Mutating a minibinder against flagellar protein FlgN

The target was flagellar protein FlgN from a Thermotogota bacterium.

Target sequence: MNDDLKRIQELLDKEEAVLLRLSDLLECYSDALTKKDTTGINQTVSTLEGILTRIENIEEERNLLLSNLKSRLGMDQDSSIYALLNSLPEEQGSEILQKVTRLLEKLHGISLQLDHLQQVTGFHLHYIDFLAKLAFEHGSSGTYDQNASLKRDSSTRIDLQS

Starting binder sequence: SLSEALRMILELLRDLLPLAALYQEELEVEDEDDEDEKRAARAEIRARYERARAESEERVRRFVDEFRR

Computed backbone of the complex, before any changes:
């Protein structure tokens, strides 16, 4: 029992370290998008795929250890981790609960990073089309003049964006 | 649960990878000289992005809302 609990704590610590690395890599991805660094994007994506595999492997081992622990305590395999932690000695249960709580907080932050990066990726995908449309519309409709001084050189703008 | 949260994060990360690939395809289109080829490629990339984002968007919203509770 103590060896399994110690291993579970080690795996939770490893998962936290991997999630910190993931968060850093997502920032690297954001920087690569801004700089239009195709090589950096490729390298970051490859590293992210390795992170996926590492998380899956850690989760697989942790879930096996938790399943064994539930069996030894006579608990249903469908029991929540919180129910399992409440069956442990108070010190060990509290220590694991703190690690689980930190992991959940980091996962929440990472979900916000991922949502942001999906939107940023979409913005960069549409950037040239959006600016081209604006430049084209200003070139074809030169009637905006609130102060009788509006001038546009749409041909120059279009040439720069295409 | 922790396992559910991790699974959802892995799914969101897998949703990002195709979008990154679409961005790289768009950068390659900008290097093309043929306007007809560029227009067709952009339309395809936009359609693929919108489909991939729509599939992921519900998952992202649900996950973010769940953690705010």
């Amino acid at each position: 029992m103590n060896d399994d609990l110690k291993r579970i704590q080690e795996l939770l610590d490893k998962e936290e370290a991997v999630l910190l690395r993931l968060s850093d890599l997502l920032e690297c991805y954001s920087d690569a998008l801004t700089k239009k660094d195709t090589t950096g994007i490729n390298q970051t994506v490859s590293t992210l795929e390795g992170i996926l595999t590492r998380i899956e492997n850690i989760e697989e081992e942790r879930n096996l250890l938790l399943s064994n622990l539930k069996s030894r305590l006579g608990m249903d395999q469908d029991s929540s981790i919180y129910a399992l932690l409440n069956s442990l000695p108070e010190e060990q249960g509290s220590e694991i609960l703190q690690k689980v709580t930190r992991l959940l907080e980091k996962l929440h932050g990472i979900s916000l990073q991922l949502d942001h990066l999906q939107q940023v990726t979409g913005f960069h995908l549409h950037y040239i089309d959006f600016l081209a449309k604006l430049a084209f519309e200003h070139g074809s409709s030169g009637t905006y003049d609130q102060n009788a001084s509006l001038k546009r050189d749409s041909s120059t703008r279009i040439d720069l964006q295409s | 649960s922790l396992s559910e949260a991790l699974r959802m994060i892995l799914e969101l990360l897998r949703d990002l990878l195709p979008l990154a690939a679409l961005y790289q395809e768009e950068l390659e289109v900008e290097d093309e000289d043929d306007e007809d080829e560029k227009r067709a490629a952009r339309a395809e990339i936009r359609a693929r992005y919108e489909r991939a984002r729509a599939e992921s968007e519900e998952r992202v919203r649900r996950f973010v809302d769940e953690f705010r509770r």

All structures and binding outcomes described here were computed, and none was measured in an assay.

For the binder mutant D15E, binding was expected to be weaker than that of the starting design. D15, in the binder's first helix, had only grazed target Q118. The mutant could not be placed reliably on the target, so contacts did not explain the loss, and aspartate was kept.

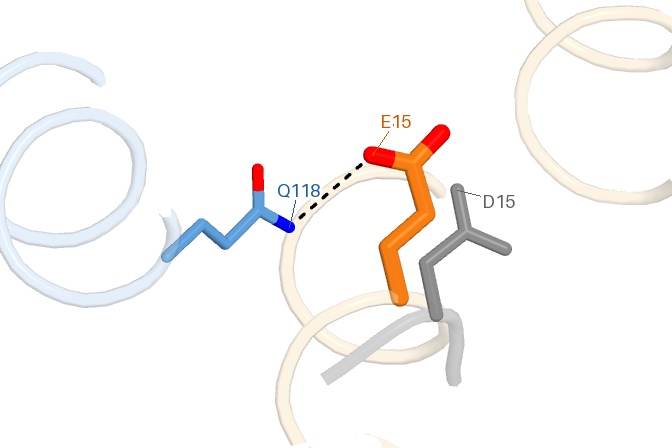
D15E beside target Q118, with the old side chain in gray, the new one in orange and target residues in blue. Only one of the repeated predictions is pictured each time, with dashes for its possible hydrogen bonds; a bond that most other predictions lack is treated as absent in the text.

The predicted effect of E26R on affinity was highly beneficial. The glutamate had rested against target L125, whereas arginine also reached I128 and formed a salt bridge with D129. Its long stem and positive tip probably suited this hydrophobic patch bordered by an acid. Binder R42 also gained contact with target A132, and the mutant became the working design.

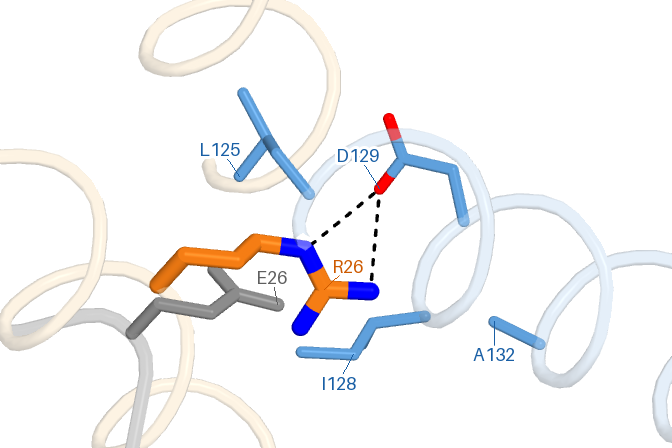
E26R with target L125, I128, D129 and A132.

Once L6R+V60K was introduced, the modelled interaction was about as strong as before. R6 formed salt bridges with target E15 and E59, but left L107 and approached the positive R62. K60 turned a packing contact with target D115 into a salt bridge. Gains and costs may have cancelled, and neither mutation was retained.

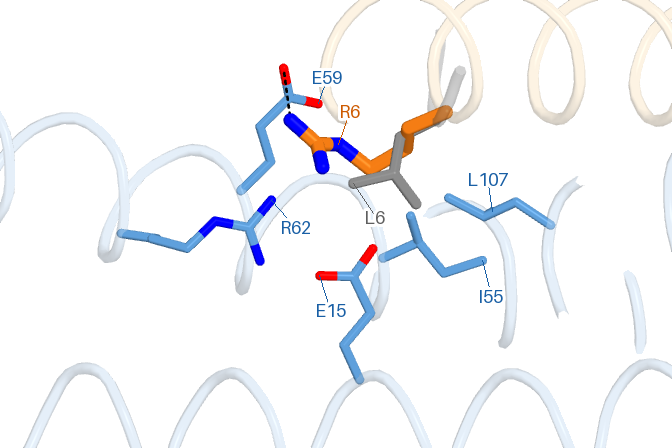
L6R with target E15, I55, E59, R62 and L107.

The L12Q mutant was expected to bind more strongly than the working design. Glutamine preserved the leucine's packing against target S111 and L114 and added hydrogen bonds to the side chain and backbone of S111. These apparently outweighed the contacts lost by binder L2, V60 and F63, and L12Q was carried forward.

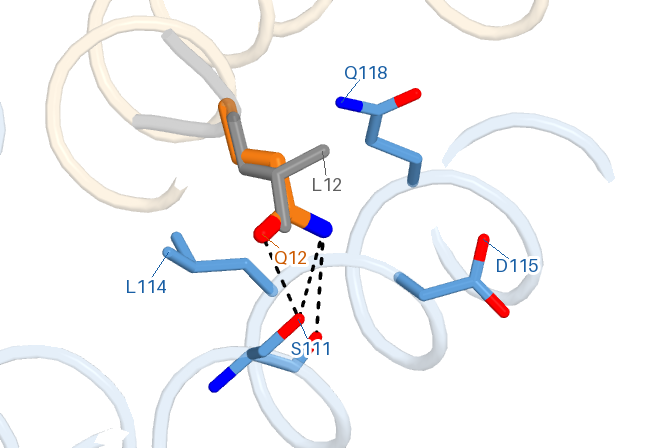
L12Q with target S111, L114, D115 and Q118.

The computed effect of L10Y on affinity was detrimental. Leucine had lain against target L52, I55 and E56, and tyrosine lost the I55 contact. A branched aliphatic side chain probably fitted this surface better than a flat ring, so leucine stayed.

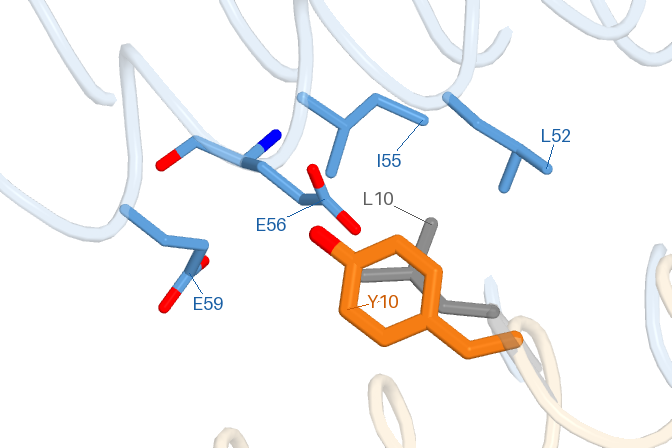
L10Y with target L52, I55, E56 and E59.

With R53M in the second helix, predicted binding was preserved. Methionine still leaned on target Q118 but gave up the arginine's hydrogen bond to it and the salt bridge with D115. Those polar contacts seemed to offer little net benefit. The working design was unchanged.

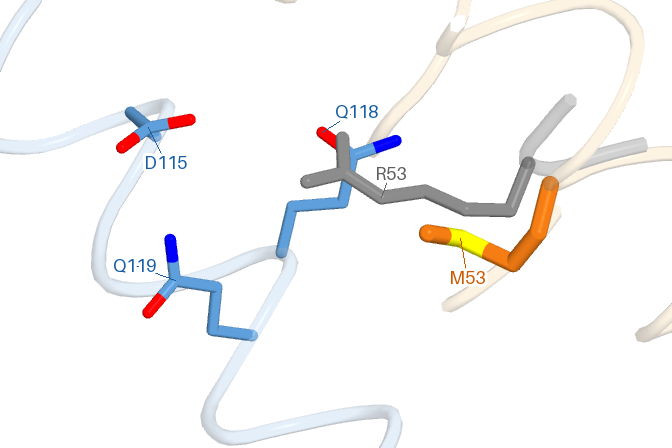
R53M with target D115, Q118 and Q119.

For I9Y+L13Y, binding was expected to be far weaker. I9 had nestled among target L107, I110, S111 and L114, and binder L13 against target L48, L52 and L114. The mutant bound in a different pose, with Y9 hydrogen bonded to target Y29 and T121 and binder Y13 scarcely reaching target Y29. The original site probably could not accommodate one or both rings, and the pair was discarded.

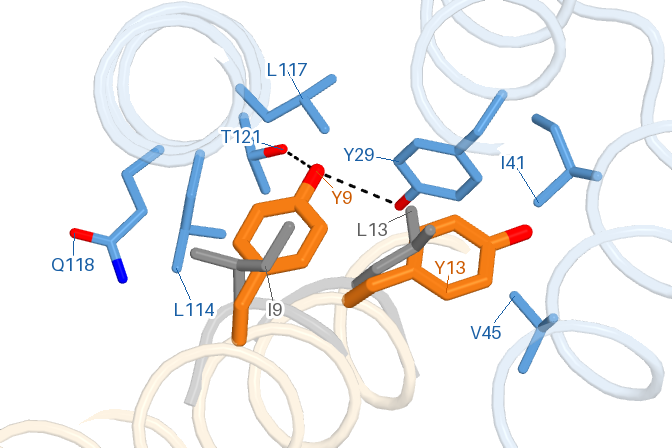
I9Y+L13Y, with the old binder laid onto the new pose, among target residues including Y29, L114, Q118 and T121.

No appreciable effect on affinity was predicted for Q24R. Glutamine had touched target I41 and made hydrogen bonds to N42 and the backbone of T38. Arginine merely lay against T38 and N42, suggesting that these bonds were replaceable. The working design kept glutamine.

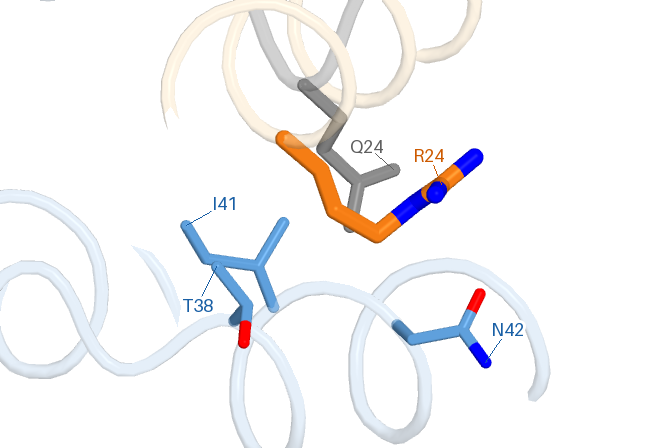
Q24R with target T38, I41 and N42.

Once L27G+I45N was made, the predicted interaction was severely undermined. Binder L27 had contacted target I128, while binder I45 had only brushed target L125. No dependable pose emerged for the mutant, which was dropped. Glycine and asparagine both favor helices less than the residues they replaced, so the binder's fold may have suffered, though neither mutation could be blamed alone.

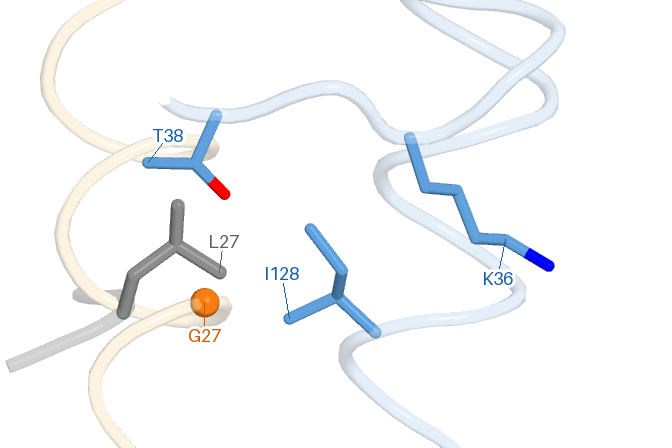
L27G with target K36, T38 and I128.

The L2H mutant was expected to bind on par with the working design. Leucine had sat against target L103 and L104. Histidine kept L103, exchanged L104 for V100 and L107, and hydrogen bonded to target E15 and R62. The cost of partly burying a polar ring may have offset these bonds, and the mutation was not adopted.

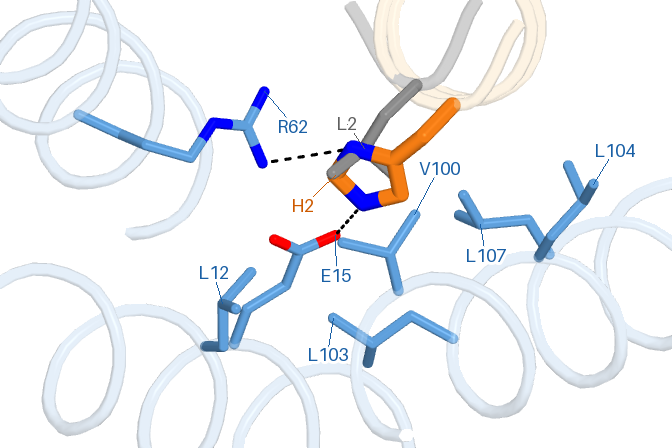
L2H among target residues including E15, R62, V100, L103 and L104.

The modelled effect of L2F+L6F on affinity was neutral. Both rings kept the leucines' contacts, with F2 adding target L12, R62, I81 and V100, and F6 adding target L19 and I55. This end of the site seemed to accept bulk without rewarding it, so the pair was set aside.

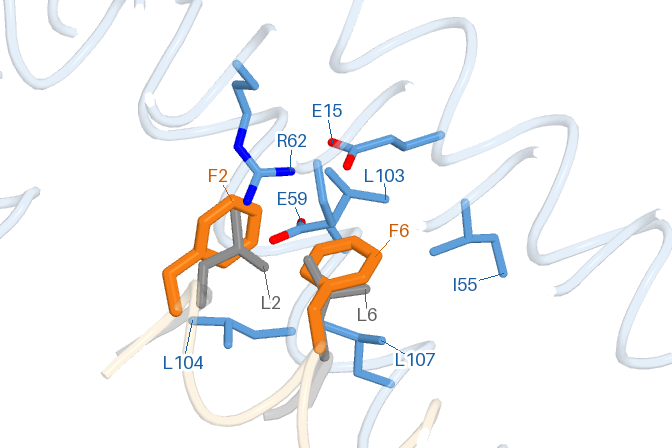
L2F+L6F among target residues including E15, I55, R62, L103 and L107.

Once L6V+R7Q was introduced, the predicted interaction was strengthened. Valine retained the contacts with target E59 and L107 but withdrew from E15, and binder L2 regained target V100. Neither arginine nor glutamine at position 7 touched the target consistently. The contacts did not clearly explain the gain or reveal which mutation caused it. Both entered the working design.

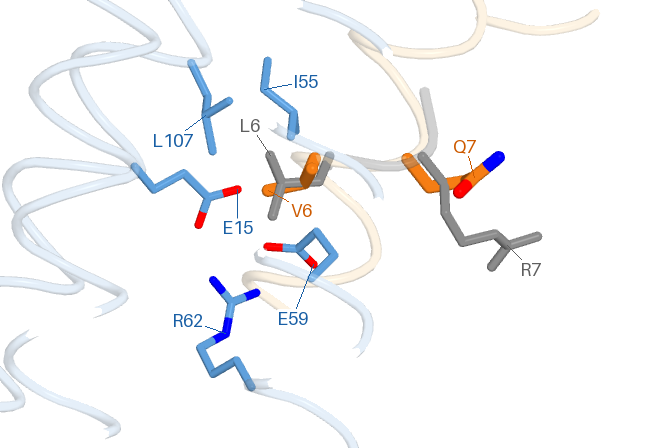
L6V+R7Q with target E15, I55, E59, R62 and L107.

For D15Y+Y49F, binding was expected to be much weaker than that of the working design. Y15 made fuller contact with target Q118 than aspartate had. F49 kept target G122 and L125 and added T121, but lacked the hydroxyl that had bonded to the backbone of Q118. Binder Q24 also lost its bond to the backbone of target T38. These losses may have mattered, but the mutations were not separated, and both were rejected.

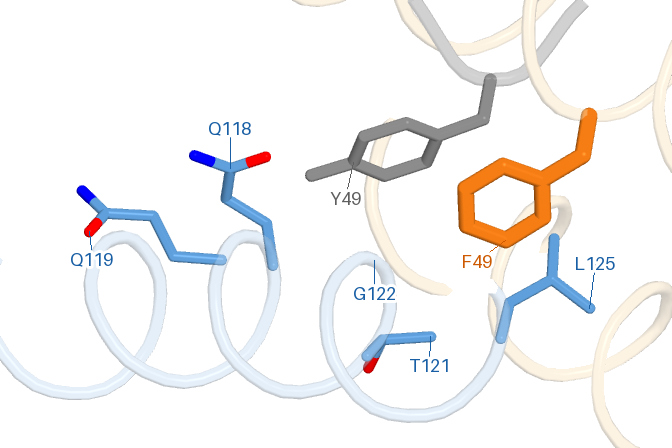
Y49F with target Q118, Q119, T121, G122 and L125.

I9V had essentially no computed effect on affinity. The shorter side chain held on to target L107 and S111 and lost I110, a contact that therefore appeared dispensable. Isoleucine remained in the working design.

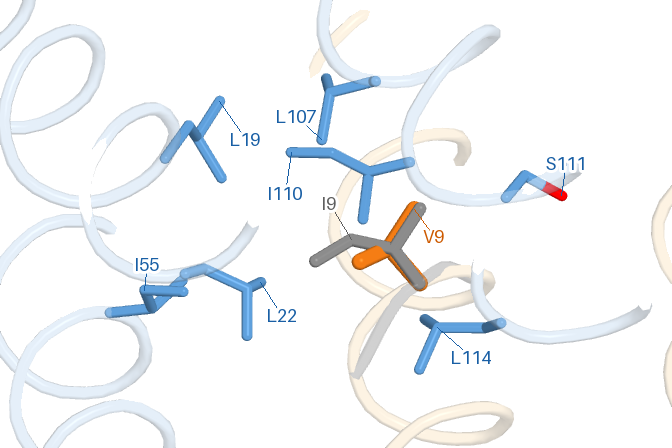
I9V among target residues including L107, I110, S111 and L114.

With L27I in place, modelled binding stayed about the same. In the working design, leucine only skimmed target T38 and I128, and isoleucine settled against K36 instead. This looked like a minor exchange at the edge of the interface, and it was not carried forward.

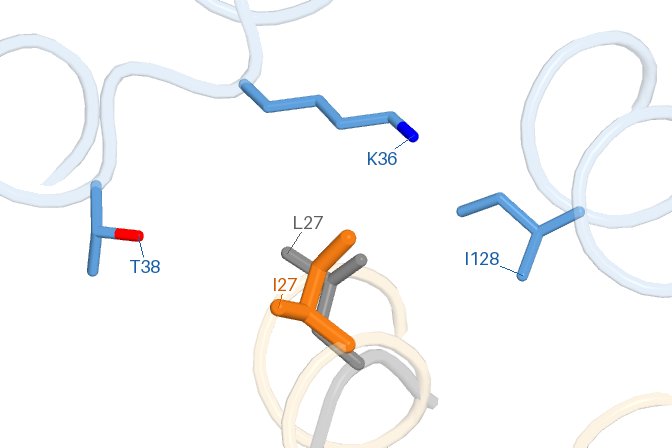
L27I with target K36, T38 and I128.

The L10A+D15Y mutant was expected to bind more weakly. Alanine hardly reached target L52 and lost I55, both of which leucine had covered, while Y15 again lay against target Q118. Binder L13 and R14 also lost target L48 and L52, respectively. Reduced hydrophobic packing was a plausible cause, consistent with L10Y, although D15Y may have contributed. Neither mutation was kept.

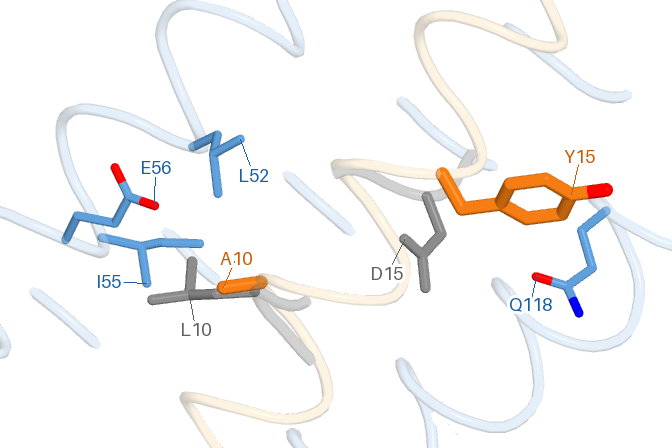
L10A+D15Y with target L52, I55, E56 and Q118.

The predicted effect of A21K on affinity was unfavorable. Alanine had made no lasting contact, whereas lysine touched target V45 and formed a salt bridge with E49. However, binder L13, R14 and L16 lost target L48, L52 and Y29, respectively. The new ion pair may have come at the expense of central packing, and alanine stayed.

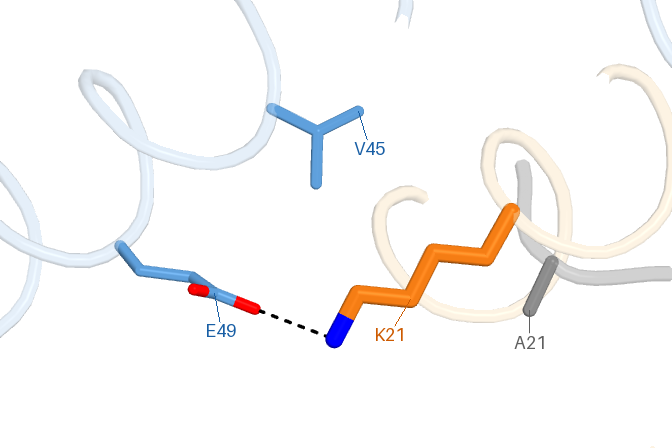
A21K with target V45 and E49.

The best design overall carried L6V+R7Q+L12Q+E26R. Its interface was modelled with confidence, and it was predicted to bind far more strongly than the starting design.

Final binder sequence: SLSEAVQMILEQLRDLLPLAALYQERLEVEDEDDEDEKRAARAEIRARYERARAESEERVRRFVDEFRR

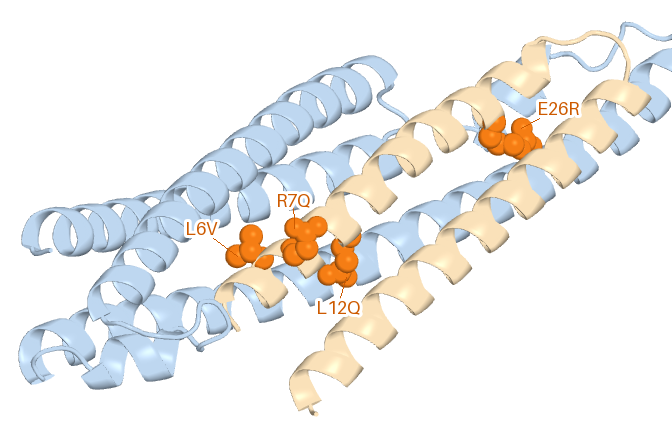
The final complex, with the target in pale blue, the binder in pale orange and the side chains that differ from the start as orange spheres.

Taken together, the predictions favored a first helix with an aliphatic face, in which binder I9, L10, L13, L16 and L17 covered the target surface around L48, L52, I55, L107, L114 and L117. The clearest gains came from side chains that kept existing packing while reaching a polar partner: arginine at binder position 26 for target D129, and glutamine at position 12 for target S111. Valine at position 6 and glutamine at position 7 were favored as a pair. Binder Y49, bonded to the target backbone, and D15 seemed best retained, although Y49 was never changed alone.

Binder positions 2, 24 and 53 tolerated the replacements tried, as did positions 9 and 27 when the change was conservative. The predictions argued against tyrosine at position 10, tyrosines at 9 and 13 together, lysine at 21, and the pairs that stripped large hydrophobic side chains from position 10 or from 27 and 45. Extra bulk or a new salt bridge was not enough in itself, and added polar contacts appeared most useful when the central hydrophobic packing stayed intact.